# Side-chain replacements in a minibinder against a SelB winged-helix protein

The target is a bacterial elongation factor SelB fourth winged-helix domain-containing protein.

Target sequence: MDTSPAPPTPLKPRQEAFYQRVRAVYREAGMTPPSVREASRIVGAPPDAIRAMLQVGIERGEIADAGEGVYFAVETLHALAEQLRSLPPPIKVAQVRDLTGSSRRYAAAALRWLREQGKLPSSMHDN

Starting binder sequence: MPKITKEDIRRFKRAPDMGEKYKALAEYLKKNGVDFKDMTPKEILEFFNEVEDLIEELKKEEQ

Structure prediction before any mutation:
Amino acid sequence: MDTSPAPPTPLKPRQEAFYQRVRAVYREAGMTPPSVREASRIVGAPPDAIRAMLQVGIERGEIADAGEGVYFAVETLHALAEQLRSLPPPIKVAQVRDLTGSSRRYAAAALRWLREQGKLPSSMHDN
Amino acid sequence: MPKITKEDIRRFKRAPDMGEKYKALAEYLKKNGVDFKDMTPKEILEFFNEVEDLIEELKKEEQ
């Protein structure tokens, strides 16, 4: 019979639609993700409800917690990793900032997450 | 769970979208001395679901 994997955080349909709305805000923002307060204003929901949905996404592997209050859609970071494969290592924060048009803060956060996840070639000589 | 009034239920049900439902829930909890900021993300989700289940149970009792 059915052995399909259960979702890591099962949601009722209305909650699922709400989660997908929050996720879409992060997906559309790309490399300049909103803060929780900005997402709260965009979605029209209390900040703590946004945090709850971000936690759902983190548990599902769909939202990246890049630290220091920075969250990305995981697919944004995977697309970045694809772009970075065409660059000669070592890959530096400034290259990511310039490639994406984002800030140093977001570029550094994205690179850190990708390295921690093993999504980039090793750059052990990057000093 | 703190006592929930008919006004609280009506406000939650009348909210046009999930954002407004969460705002209504936050205000209900605050009236009862509980702030969303002091709850974990999991607690917030579970409480929302509990309120929806209660409303559904009340509808069945009215039938």
């Amino acid at each position: 019979m059915d052995t399909s994997p259960a979702p890591p955080t099962p949601l009722k349909p209305r909650q699922e639609a709400f989660y997908q709305r929050v996720r879409a805000v992060y997906r559309e923002a790309g490399m300049t993700p909103p803060s929780v307060r900005e997402a709260s204003r965009i979605v029209g929901a209390p900040p703590d409800a946004i945090r709850a949905m971000l936690q759902v996404g983190i548990e599902r592997g769909e939202i990246a917690d890049a630290g220091e209050g920075v969250y990305f859609a995981v697919e944004t970071l995977h697309a970045l990793a694809e772009q970075l494969r065409s660059l000669p290592p070592p890959i530096k924060v400034a290259q990511v900032r310039d490639l994406t048009g984002s800030s140093r803060r977001y570029a550094a956060a994205a690179l850190r997450w990708l390295r921690e996840q093993g999504k980039l070639p090793s750059s052990m000589h990057d000093n | 769970m703190p006592k929930i009034t008919k006004e609280d239920i009506r406000r939650f049900k009348r909210a046009p979208d999930m954002g407004e439902k969460y705002k209504a829930l936050a205000e209900y909890l605050k009236k009862n001395g509980v702030d969303f900021k002091d709850m974990t993300p999991k607690e917030i989700l579970e409480f929302f679901n509990e309120v929806e289940d209660l409303i559904e149970e009340l509808k069945k009792e009215e039938q």

Nothing was measured in the laboratory; all structures and effects on binding are a model's predictions.

## M18→Q + N49→T + D53→N

With M18→Q + N49→T + D53→N, the candidate is predicted to bind far worse than the starting design. Originally, M18 in binder helix 2 lies against target R14, Q15 and F18. In helix 3, N49 grazes target K12 and Q15, and D53 forms a salt bridge with that lysine. The candidate cannot be placed reliably on the target. Losing a hydrophobic side chain or a charge pair could be responsible, but the effects are not separated here.

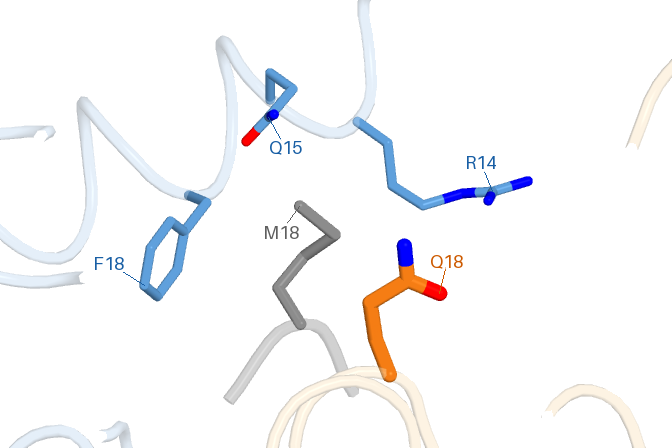
M18→Q overlaid on the earlier design's pose, with the old side chain gray, the new one orange and target R14, Q15 and F18 blue. Here and below, any dashes link polar atoms that lie close in one sampled model; the discussion ignores those that don't recur across predictions.

## L45→F

L45→F alone makes predicted binding far worse. Binder L45, in helix 3, rests against target L11 and M53, and with phenylalanine no dependable binding arrangement emerges. Both side chains are hydrophobic, so the ring's size or shape is the likely problem.

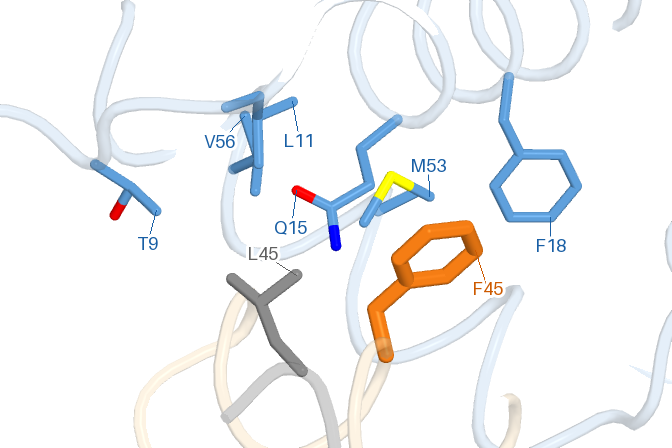
L45→F with target T9, L11, Q15, F18, M53 and V56.

## G19→Y + F36→A

The candidate carrying G19→Y + F36→A is predicted to bind far worse, and the starting design is retained. G19 in binder helix 2 makes faint contact with target F18 and the G44–P46 loop, while the binder's loop residue F36 covers target P46 and D48. The new contacts are uncertain. Tyrosine may crowd a space that suits glycine, alanine may remove useful packing, or both.

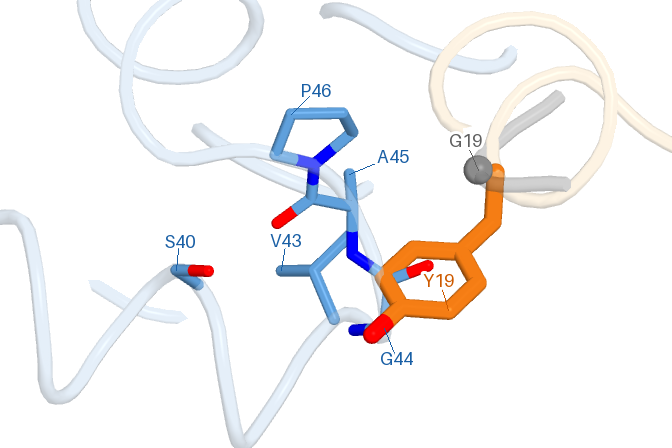
G19→Y overlaid on the earlier design's pose, beside target S40, V43, G44, A45 and P46.

## T5→S + K21→R + E56→D

Together, T5→S + K21→R + E56→D give a candidate that is predicted to bind better, and it becomes the best design so far. Binder loop position 5 has no lasting target contact in either form. Position 21 in helix 2 keeps a positive charge near target R14, and D56 in helix 3 brushes target K12, whereas E56 had no consistent partner.

Packing also shifts elsewhere. Binder I44, L45 and F48 gain contacts with target A52, V56 and A49, respectively, while binder M18 and Y22 lose theirs with target Q15, including the tyrosine's hydrogen bond. A better seating of helix 3 may explain the gain, although no single replacement can be credited.

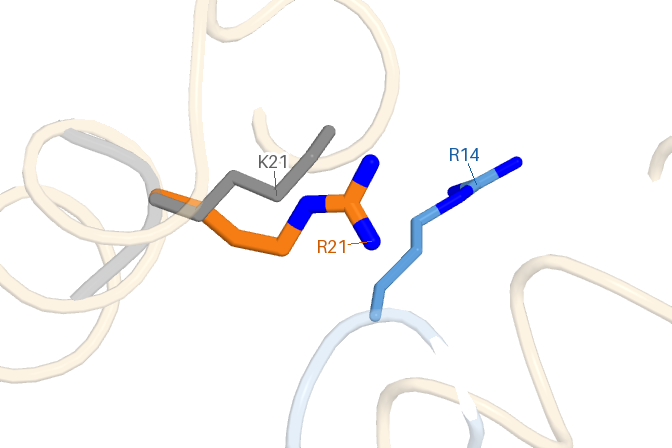
Binder K21→R beside target R14.

## G19→Y + R21→E + K23→L

G19→Y + R21→E + K23→L, all in helix 2, is predicted to bind far worse than the best design so far. Beforehand, binder G19 skims target F18 and G44–P46, binder K23 leans on target A45 and P46, and binder R21 sits near target R14. Glutamate could in principle attract that arginine, but the candidate has no well-defined position on the target. Both candidates containing G19→Y fare badly, which suggests crowding at the target loop without proving it.

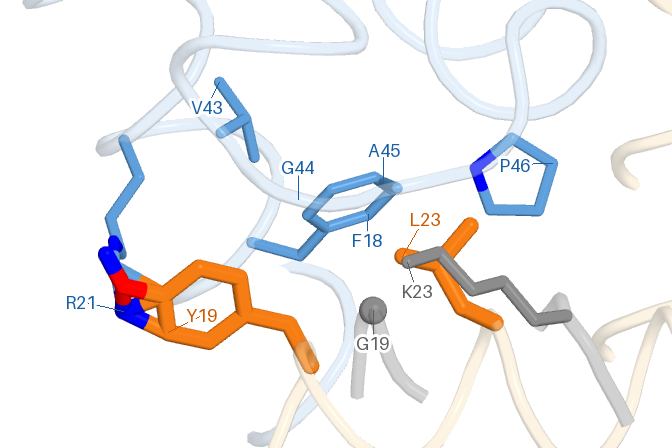
G19→Y and K23→L with the target's F18, R21 and V43–P46.

## K23→F

With K23→F, the design is predicted to bind better, and the replacement is carried forward. The phenylalanine in helix 2 keeps the lysine's contacts with target A45 and P46 and also reaches target G44. These loop residues offer no charged partner for lysine, so an aromatic ring probably suits their small, largely nonpolar surface better.

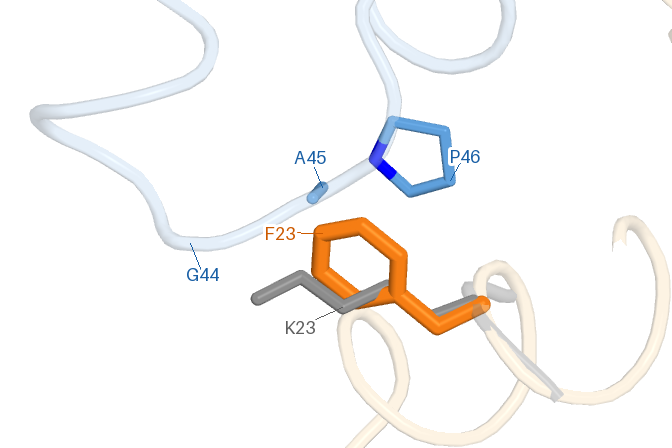
K23→F with target G44, A45 and P46.

## F36→M + I44→T

The pair F36→M + I44→T is predicted to bind better, so both replacements enter the best design so far. Binder loop position 36 still contacts target D48, and position 44 in helix 3 still meets target A52. The new feature is a backbone hydrogen bond between binder K37 and target D48. Flexible methionine and smaller threonine may let the loop settle into this arrangement, but their individual contributions are unknown.

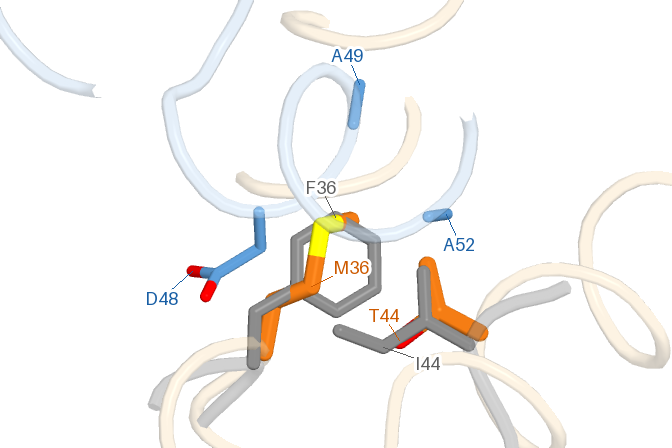
I44→T and F36→M with target D48, A49 and A52.

## P41→E + L45→I

Predicted binding is far worse after P41→E + L45→I, both in helix 3. Binder P41 contacts target Q55, whereas glutamate also meets target A52 and forms a salt bridge with target R51. Isoleucine keeps the leucine's contact with target V56 and adds target T9, L11, A52 and M53.

Elsewhere, binder D35 comes near the similarly charged target D48, and binder D56 loses the salt bridge it has by now formed with target K12. These costs, or the altered helix geometry expected from removing proline and adding a β-branched residue, may outweigh the extra contacts.

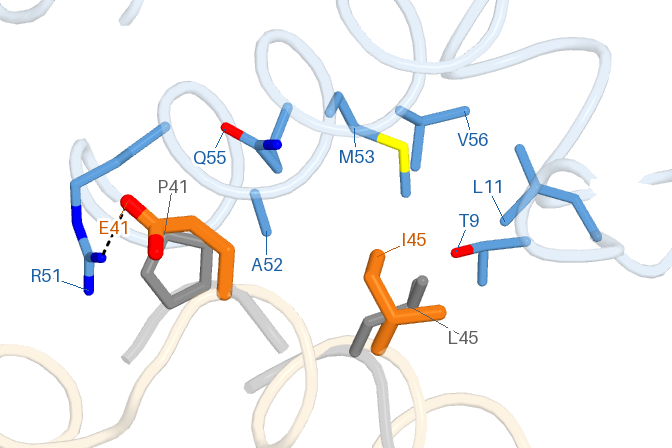
L45→I and P41→E with target T9, L11, R51, A52, M53, Q55 and V56.

## N49→T + D53→N

N49→T + D53→N is predicted to bind about as well as the best design so far and is not adopted. In helix 3, threonine preserves the hydrogen bond to target Q15, and N53 exchanges the salt bridge with target K12 for a hydrogen bond. Neutral polar contacts appear sufficient here. This points toward M18→Q as the liability in the first candidate, although the surrounding sequence has since changed.

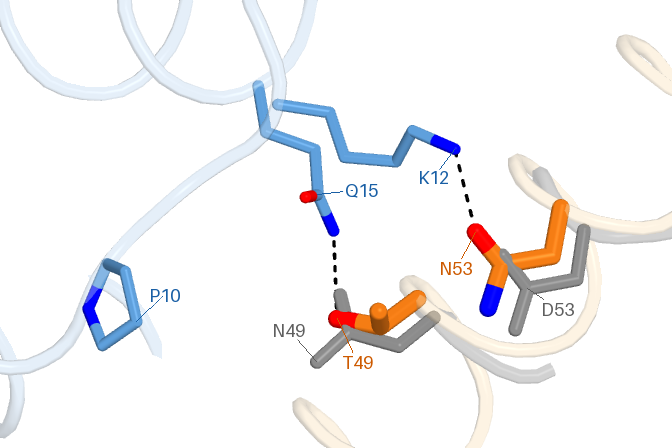
N49→T and D53→N with target P10, K12 and Q15.

## Y28→F

Y28→F leaves predicted binding essentially unchanged and is not kept. Neither ring at this helix 2 position engages the target consistently, so the hydroxyl group seems to matter little to the interface.

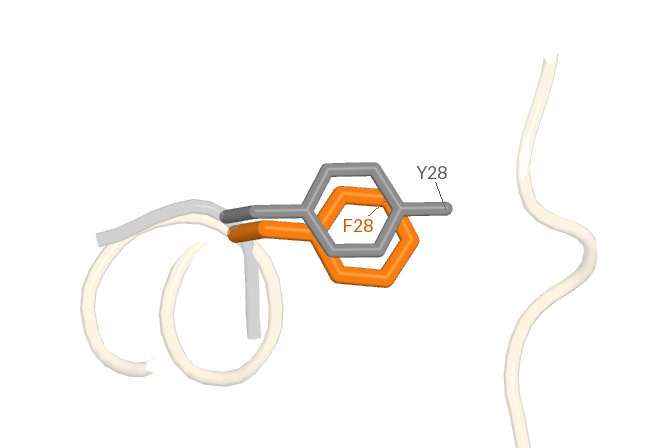
Y28→F, with no target residue near enough to draw.

## A24→L + N49→T + D53→N

The candidate with A24→L + N49→T + D53→N is predicted to bind about the same, so the best design so far stands. Position 24 in helix 2 makes no persistent target contact as either alanine or leucine. Binder T49 and N53 again form hydrogen bonds to target Q15 and K12, respectively, consistent with their earlier tolerance.

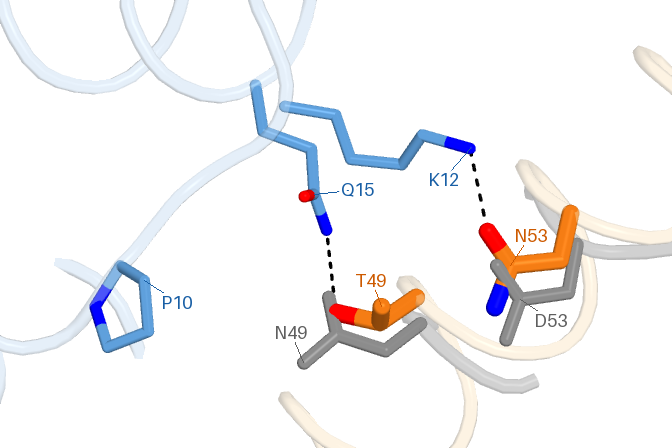
N49→T and D53→N in this candidate, beside target P10, K12 and Q15.

## M18→D + M36→Y + D53→Y

Combining M18→D + M36→Y + D53→Y yields a candidate predicted to bind far worse. Its placement on the target is unresolved. Before the change, binder M18 contacts target R14 and F18, binder M36 contacts target D48, and binder D53 pairs with target K12. Aspartate might attract the arginine but is a poor partner for an aromatic ring. As with M18→Q, lost hydrophobic packing is a plausible cause, though either bulky tyrosine could contribute.

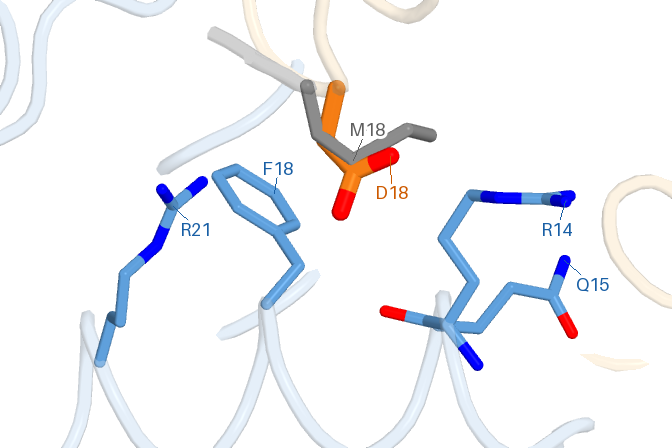
M18→D with the target's R14, Q15, F18 and R21.

## N49→T

On its own, N49→T makes no appreciable difference to predicted binding, and N49 stays. Either side chain forms a hydrogen bond from helix 3 to target Q15, which probably explains why they are interchangeable.

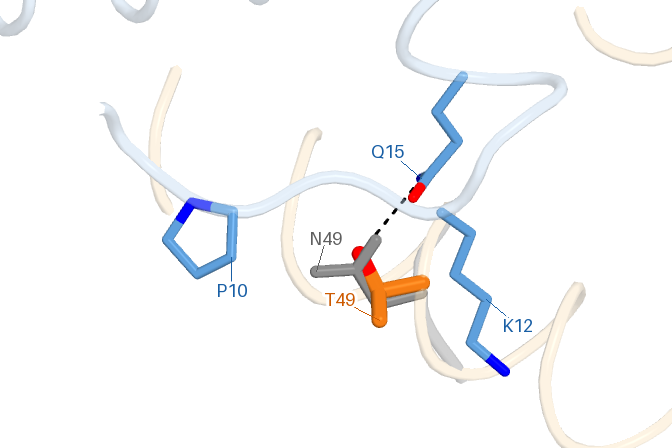
N49→T with target P10, K12 and Q15.

## D8→L + K59→E

D8→L + K59→E is predicted to bind worse. Neither position 8 in helix 1 nor position 59 in helix 3 holds a target contact before or after, yet the interface shifts. Binder M18 and Y22 regain their contacts with target Q15, while binder N49 loses its hydrogen bond to it. Binder T44 and F48 also part from target A52 and A49. The shift partly reverses the one seen with T5→S + K21→R + E56→D, but the contacts do not show how these replacements cause it.

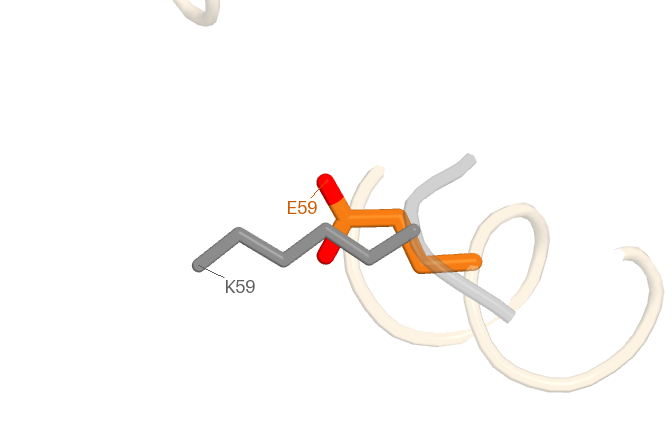
K59→E, with no target residue within drawing range.

## F48→K

With F48→K, the candidate is predicted to bind far worse. F48 in binder helix 3 sits against target A49, and the lysine version gives no trustworthy complex. Putting a charge in place of the ring probably disrupts a nonpolar part of the interface.

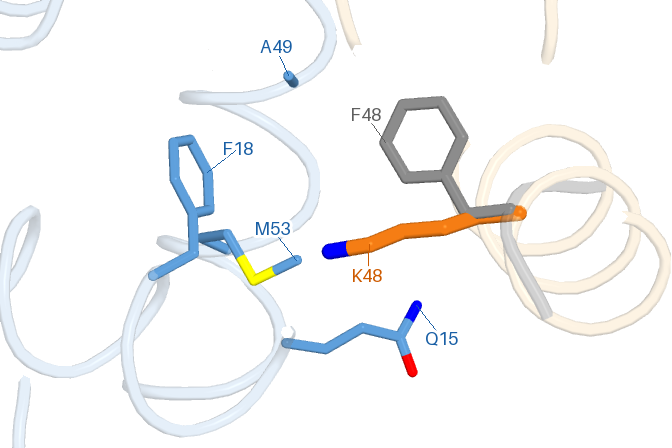
F48→K overlaid on the earlier design's pose, with target Q15, F18, A49 and M53.

## A15→G

The A15→G candidate is predicted to bind worse. This binder loop position has only marginal contact with target R14 in either form. Elsewhere, binder D35 approaches target D48, as it does with P41→E + L45→I. Repulsion between these acids or a more flexible loop may contribute, but the local contacts offer no explanation.

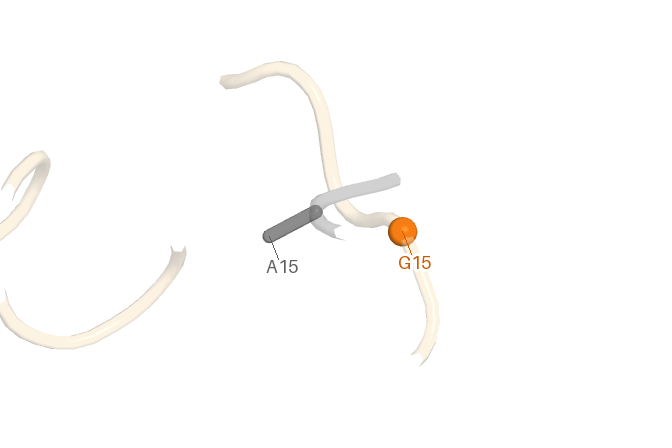
A15→G, with no target residue close enough to show.

## The resulting design

The best design overall carries T5→S + K21→R + K23→F + F36→M + I44→T + E56→D. It is predicted to bind far better than the starting design, and its interface is modelled with confidence.

Final binder sequence: MPKISKEDIRRFKRAPDMGERYFALAEYLKKNGVDMKDMTPKETLEFFNEVEDLIDELKKEEQ

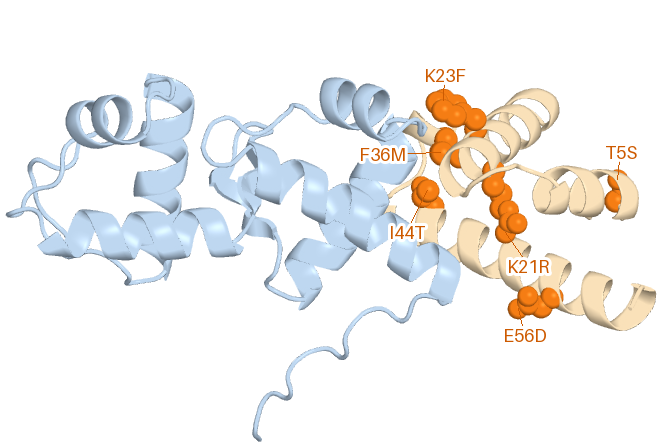
The whole final complex, with the target pale blue, the binder pale orange and side chains that differ from the start as orange spheres.

## What the target wants from a binder

The predictions favor a largely hydrophobic face built from two binder helices. On helix 2, M18 meets target R14 and F18, Y22 meets target F18, P46 and A49, and F23 covers the target's G44–P46 loop. That phenylalanine is the only gain traced to a single replacement. On helix 3, P41, T44, L45 and F48 meet target Q55, A52, V56 and A49, respectively, with leucine strongly preferred over phenylalanine at 45 and phenylalanine over lysine at 48.

Polar contacts complete the modelled interface. Binder M36 lies against target D48, to which binder K37 makes a backbone hydrogen bond. Binder E52 rests on target K12 and Q15, binder D53 and D56 form salt bridges with that lysine, and binder N49 hydrogen-bonds to the glutamine. Threonine at 49 and asparagine at 53 are tolerated, apparently because they keep these partners.

The clearest replacements to avoid are L45→F and F48→K, followed by A15→G. Evidence from combined replacements also argues, less firmly, against a polar residue at binder position 18, a bulky one at 19, and changes that loosen helix 3 from the target or bring binder D35 toward target D48.